# Nanobody variants against a bacterial M23 family metallopeptidase

Target sequence: MQGKVVTAFRAPDNGKPNDGIDIEVPAGTSVKAAEGGTVIYAGGGLAEFGNTVLIRHDNGLVTVYGHADALKVERNQRVNKGDVIATAGKSGKTSTPKVHFEVRKNSVPVDPSKYLQ

Starting nanobody, numbered sequentially along the chain: QVQLQESGGGLVAAGGSLRLSCAASGNTSSIDVMGWYRQAPGKERELVASITRSGSTNYADSVKGRFTISRDNAKNTVYLAMASLKPEDTAVYYCAALDDTGGEFDDYRFFPFRYWGQGTQVTVSS

Backbone model:
């Protein structure tokens, strides 16, 4: 993941702890899958995060990629680590271009830094 | 902003029963899915049960037939009735909630719960 983390895991964000990290990047920057998996959600129904991709991986892991401008994948699509899945944007509740990135284990947010290798 | 407060935990003998409650406060009109997770010492937090506003329920296999989730939408409260408790049910139990997503999420195993309570301890003695 390329870019500067501007909001850390569990830092206050909109009156609640951040469930992931926010990474400042130019709008239009390619957003790439952190690991291989299956897209289980690609849409705009999460108002805070805007256009969002969720990818299911092994061992109950899910990665979340929010604030996208365009989505490049759809539900049920298989992806490999490093595949472009979206472009970064300002969708949802953000004033600056960035990627909201979460890792969830069995739906529970965990520190993403362990998974950004 | 939504706050969740669990209650009803405690110490109980094996074979006994407890009823957990979780009251939601704040901007609760947007909440669709509520659920219960648990975390035993040294283990990962796991889903126990979930319920949608419309009443659709899901349960972990380990608790089916023993636990019942229910919901009082007027009180913004979810309940977990736990019967036939086993020492293996010993854990901190956490309430969780997710806002309405416009129906785009229909797989309960991957609900991205946004709000979490602080947890209530359940201890089942042998």
């Amino acid at each position: 993941m390329q870019g500067k983390v501007v909001t850390a895991f569990r830092a206050p964000d909109n009156g609640k702890p951040n469930d992931g990290i926010d990474i400042e990047v130019p709008a239009g920057t390619s957003v790439k899958a952190a690991e291989g998996g299956t897209v289980i959600y690609a849409g705009g129904g999460l108002a805070e995060f805007g256009n969002t991709v969720l990818i299911r991986h092994d061992n109950g892991l899910v990665t979340v990629y929010g604030h996208a401008d365009a989505l490049k994948v759809e539900r049920n699509q298989r992806v490999n680590k490093g595949d472009v899945i979206a472009t970064a944007g300002k969708s949802g509740k953000t004033s600056t271009p960035k990627v909201h990135f979460e890792v969830r284990k069995n739906s529970v947010p965990v520190d993403p830094s362990k998974y950004l290798q | 902003q939504v706050q969740l407060q669990e209650s009803g935990g405690g110490l109980v003998a094996a074979g006994g029963s407890l009823r957990l409650s979780c009251a939601a406060s704040g901007n609760t009109s947007s909440i669709d899915v509520m659920g219960w997770y648990r975390q035993a010492p040294g283990k990962e937090r796991e889903l126990v049960a979930s319920i949608t506003r419309s009443g659709s329920t899901n349960y972990a296999d380990s608790v089916k037939g023993r636990f019942t989730i229910s919901r009082d939408n007027a009180k913004n409260t979810v309940y977990l009735a736990m019967a036939s408790l086993k020492p293996e049910d010993t854990a901190v139990y956490y309430c969780a909630a997710l806002d309405d997503t416009g129906g785009e999420f229909d797989d309960y195993r991957f609900f991205p719960f946004r709000y979490w309570g602080q947890g209530t301890q359940v201890t089942v003695s042998s």

All structures and binding outcomes here are computed predictions, not measurements.

## E104D and R114Q

For this binder, E104D with R114Q is predicted to hinder binding. In the parent (the best design so far), E104 of CDR3 lies against target Y41, while R114 forms salt bridges with target D19 and E48. Shortening one side chain and neutralizing the other could weaken both sites, but the variant has no reliable pose to show this.

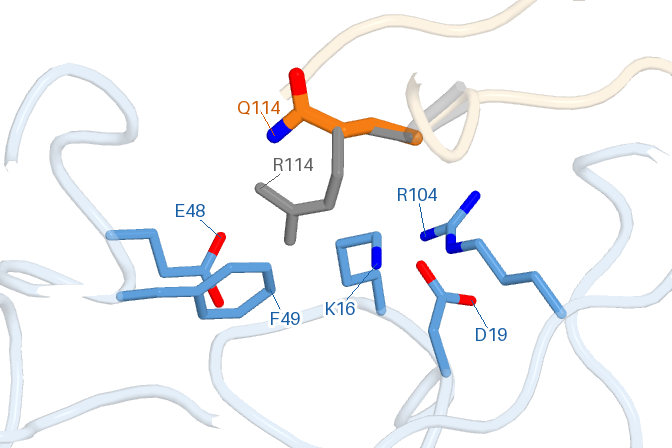
R114Q laid onto the parent's pose near target K16, D19, E48 and R104, with the old side chain gray, the new one orange and target residues blue. In every panel, a dashed line is a polar contact in that particular model; the discussion ignores those that don't recur across predictions.

## F111L and F113E

Swapping in F111L and F113E gives a predicted affinity loss. Both phenylalanines hydrogen-bond through their backbone, to target S107 and R104 respectively. The variant's placement is uncertain, so the contacts leave the loss unexplained.

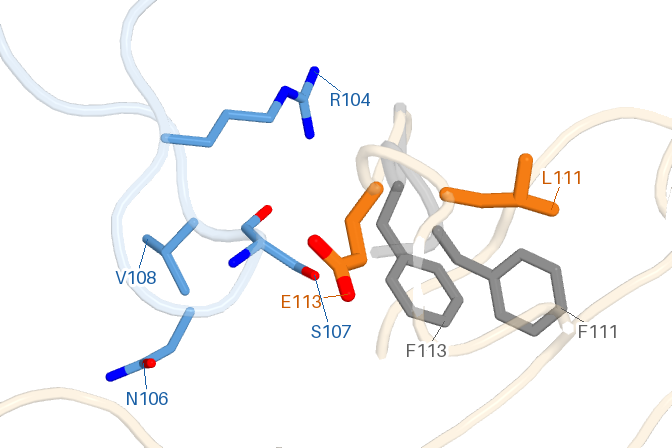
F111L and F113E laid onto the parent's pose beside target R104 and S107.

## F111V, F113Y and R114Q

The predicted call on F111V, F113Y and R114Q is enhanced binding. V111 and Y113 keep their backbone bonds, and Y113 adds contact with target S107. Q114 gives up arginine's salt bridges but gains a backbone bond to target K16 and contact with target L46. It also removes a positive charge beside target K16 and R104, which may relieve repulsion, though no swap is isolated. This variant becomes the parent.

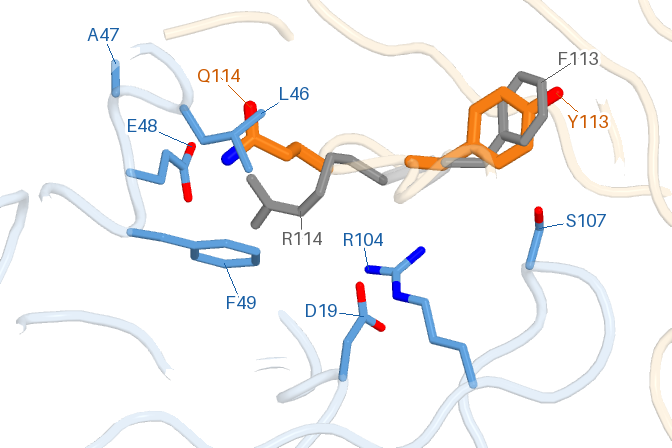
R114Q and F113Y among target L46, E48, F49, R104 and S107.

## V111H, P112F and Y113F

Swapped into the parent, V111H, P112F and Y113F severely impair modelled binding. The parent's P112 rests against target L54, between two residues that form backbone bonds. A bulky ring in place of proline might disturb this stretch, but no dependable pose emerges.

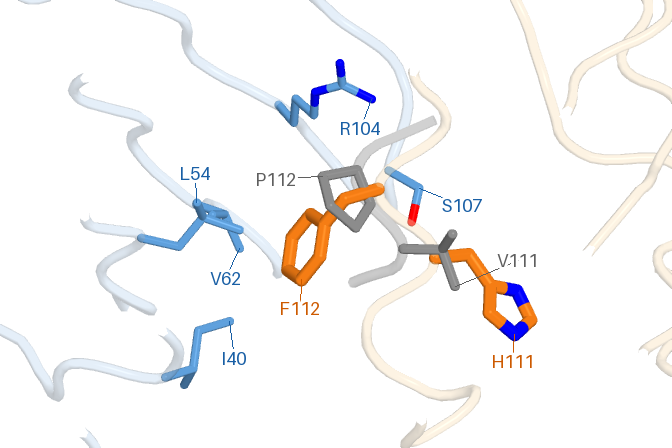
P112F and V111H laid onto the parent's pose near target L54, R104 and S107.

## R109Y and F110L

R109Y with F110L is expected to hinder binding greatly. The parent's R109 bonds backbone to backbone with target S107, and F110 nestles against target I40, R56, G60 and V62. Leucine may fill that patch less well, although the variant cannot be placed with confidence.

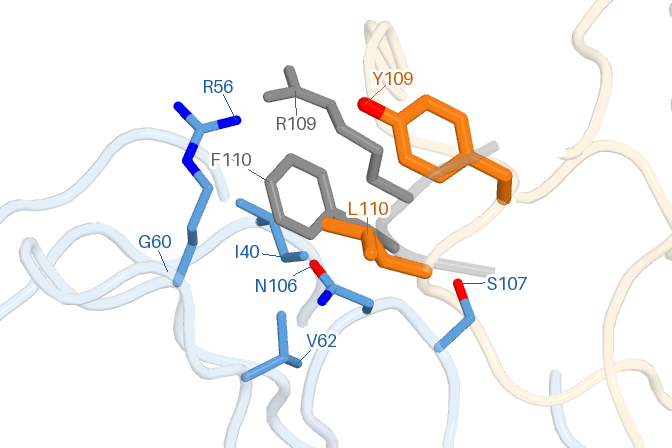
F110L and R109Y with target I40, R56, V62 and S107.

## Y108P and Q114P

Y108P and Q114P yield a predicted affinity gain. The prolines retain the backbone bonds to target S107 and K16, respectively. P114 stays against target F49 and trades L46 for E48, which also gains a hydrogen bond from binder Y115. The prolines may stiffen CDR3 in a shape that suits the target. Both carry forward.

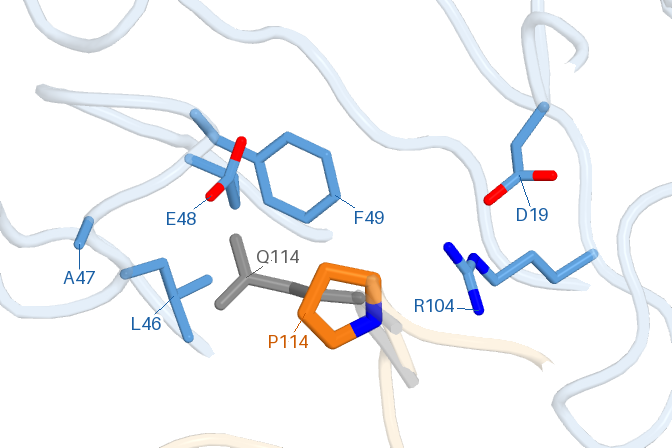
Q114P beside target L46, E48 and F49.

## F105K, F110W and P112V

For F105K, F110W and P112V, the prediction is sharply reduced binding. The parent's F105 contacts target Y41 and L54, and P112 contacts target L46 and L54. Lysine brings charge to this greasy surface, and tryptophan may crowd the site F110 occupies. Without a trustworthy pose, both explanations are tentative.

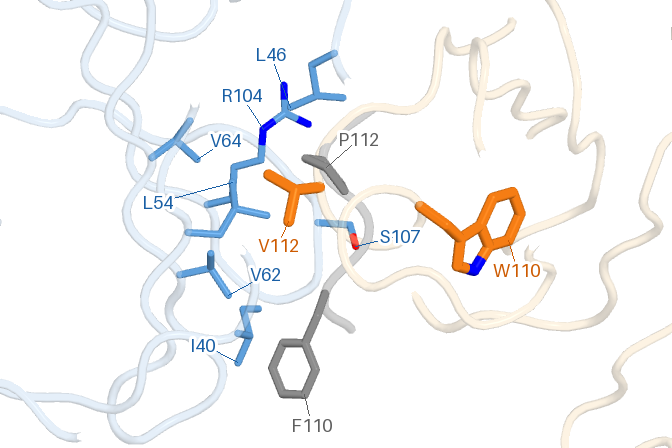
P112V and F110W near target I40, L46, L54 and V62.

## F105I, R109H and F110Y

Introducing F105I, R109H and F110Y badly impairs predicted binding. Isoleucine removes the ring that meets target Y41, while tyrosine adds a hydroxyl near the nonpolar target I40 and V62. Either could be costly, but the modelled complex is too uncertain to tell.

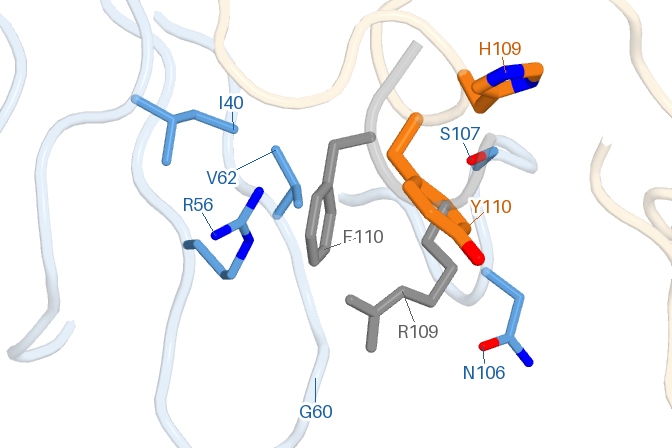
F110Y and R109H with target I40, R56, V62 and S107.

## F105W, P108S and Y113A

Together, F105W, P108S and Y113A strongly hinder computed binding. Tryptophan enlarges the ring facing target Y41 and L54, serine releases proline's restraint, and alanine removes the ring touching target S107. No convincing pose is found, and the effects cannot be separated.

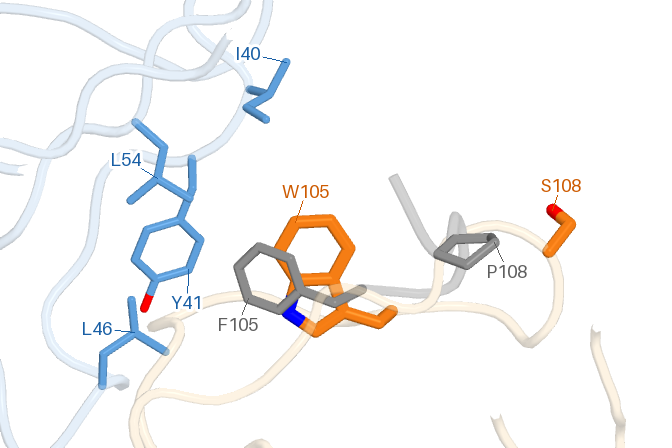
F105W and P108S laid onto the parent's pose near target Y41, L46 and L54.

## T101V, F105L and P108L

The T101V, F105L and P108L variant shows a large predicted affinity loss. The parent's T101 touches target L46, and P108 makes a backbone bond to target S107. Losing the aromatic ring at 105 or the rigidity at 108 might matter, but the variant's position remains unresolved.

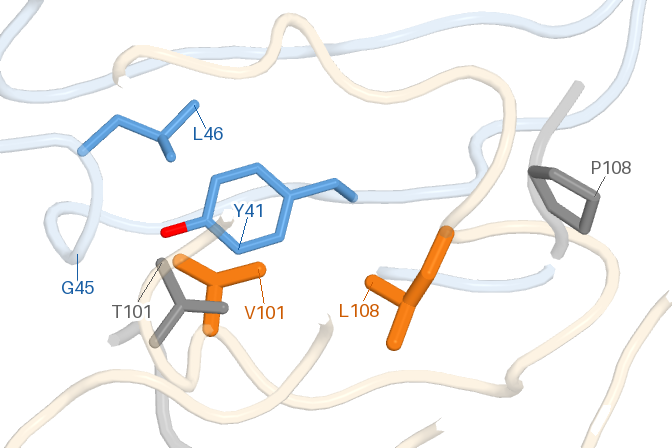
T101V and P108L near target Y41, G45 and L46.

## F105V and P112S

The predicted call on F105V with P112S is much weaker binding. Both original residues contact target L54, so smaller or more polar replacements plausibly leave it poorly covered. Again, there is no reliable pose to check.

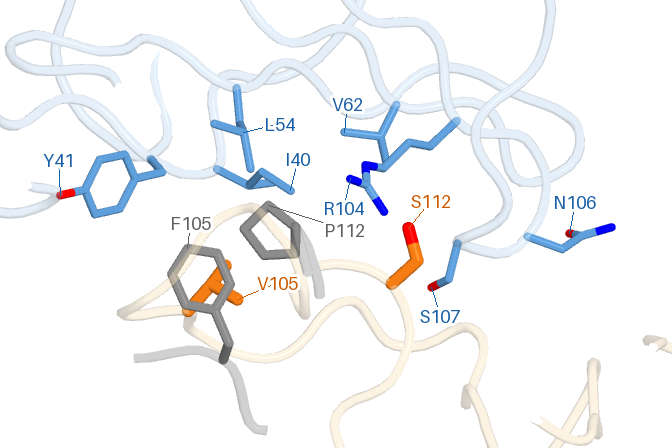
F105V and P112S with target I40, Y41, L54 and R104.

## D99G, V111L and Y113F

In the parent, D99G, V111L and Y113F greatly impair expected binding. L111 and F113 keep their backbone bonds, but position 113 loses contact with target S107, suggesting a role for the tyrosine hydroxyl. Glycine drops D99's marginal contact with target A47 and may loosen the loop. These modest changes do not fully explain so large a loss.

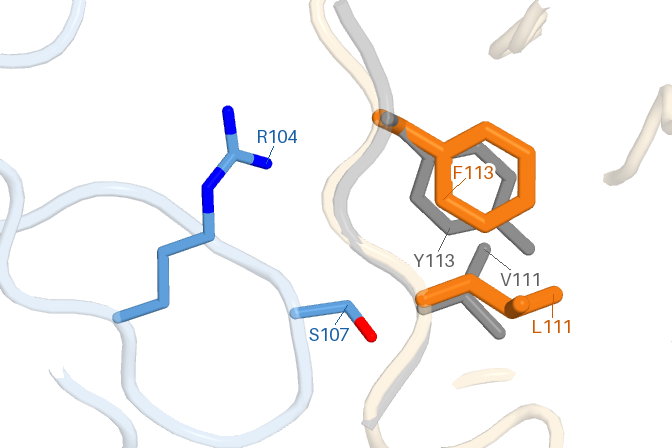
Y113F and V111L beside target R104 and S107.

## D100A and F105W

D100A with F105W is predicted to help binding. W105 keeps phenylalanine's contacts with target Y41 and L54 and also reaches L46, plausibly covering more hydrophobic surface. A100 grazes target G45 and L46, where aspartate had no lasting contact, and binder T101 gains a backbone bond with target G45. The earlier loss with F105W may therefore reflect its companion swaps, though D100A could contribute here. This pair joins the parent.

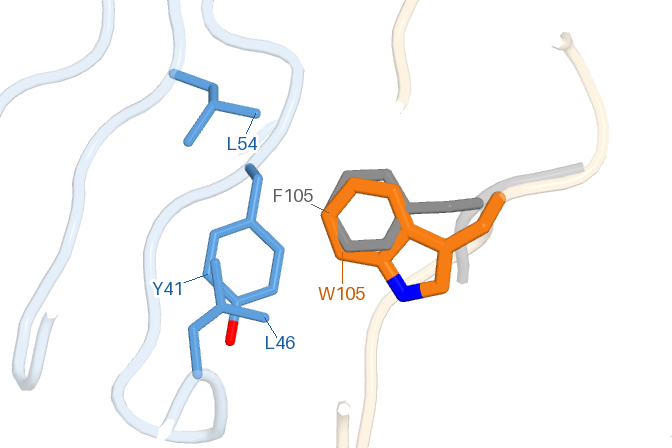
F105W against target Y41, L46 and L54.

## F110M and P114H

F110M and P114H bring a predicted affinity loss. M110 retains phenylalanine's contacts, though a flexible chain may fit less snugly than a ring. H114 still touches target K16, E48 and F49 but lacks proline's backbone bond to K16. Either swap could be responsible.

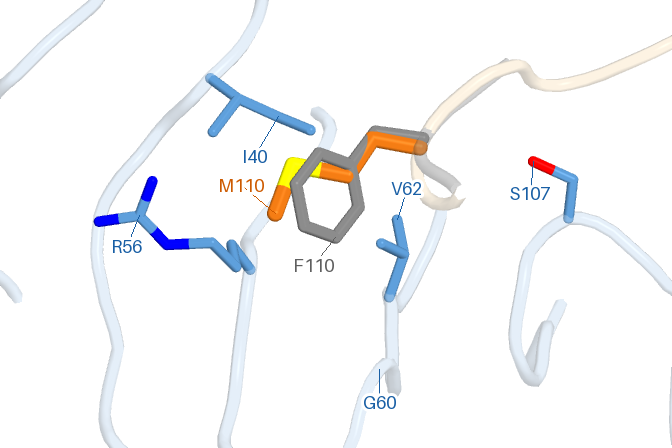
F110M with target I40, R56, V62 and S107.

## T101E and Y113L

With T101E and Y113L, modelled binding falls steeply. E101 preserves the backbone bond with target G45, whereas L113 only brushes target R104, losing tyrosine's bond there and its contact with target S107. Binder E104 also loses its salt bridge with target R75. The local losses point toward Y113L, without isolating it.

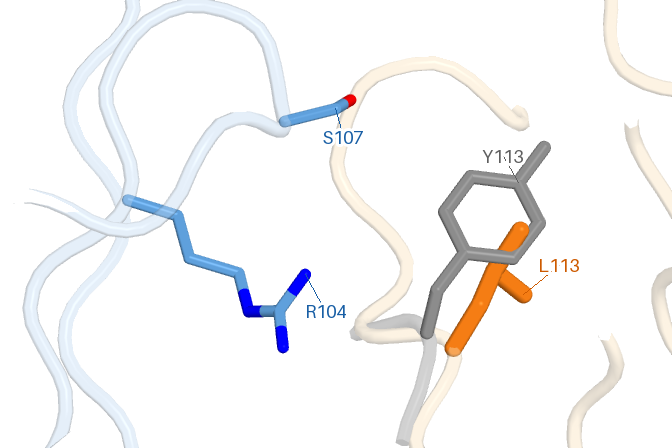
Y113L beside target R104 and S107.

## Final design and target preferences

The best design carries D100A, F105W, Y108P, F111V, F113Y and R114P. It has a confidently modelled interface and is predicted to bind far better than the starting nanobody.

Final sequence: QVQLQESGGGLVAAGGSLRLSCAASGNTSSIDVMGWYRQAPGKERELVASITRSGSTNYADSVKGRFTISRDNAKNTVYLAMASLKPEDTAVYYCAALDATGGEWDDPRFVPYPYWGQGTQVTVSS

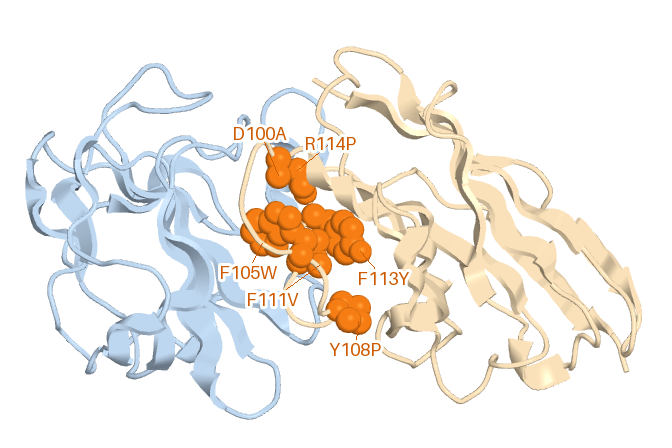
The whole final complex, with the target pale blue, the binder pale orange and changed side chains as orange spheres.

The predictions favor a CDR3 whose backbone at 108–111 bonds to target S107, with prolines at 108 and 114 and valine at 111. They favor a large aromatic at binder 105 against target Y41, L46 and L54, phenylalanine at 110 against target I40, R56 and V62, and proline at 112 over target L54. Tyrosine suits 113, beside target R104 and S107. At the edges, binder E104 pairs with target R75, Y115 bonds to target E48, and framework Y37, R45 and W116 cover target V108 and P109.

The predictions disfavor nonaromatic residues at 105, replacing F110 or P112, and swapping away Y113. Since every variant combines swaps, these preferences are inferred from combinations.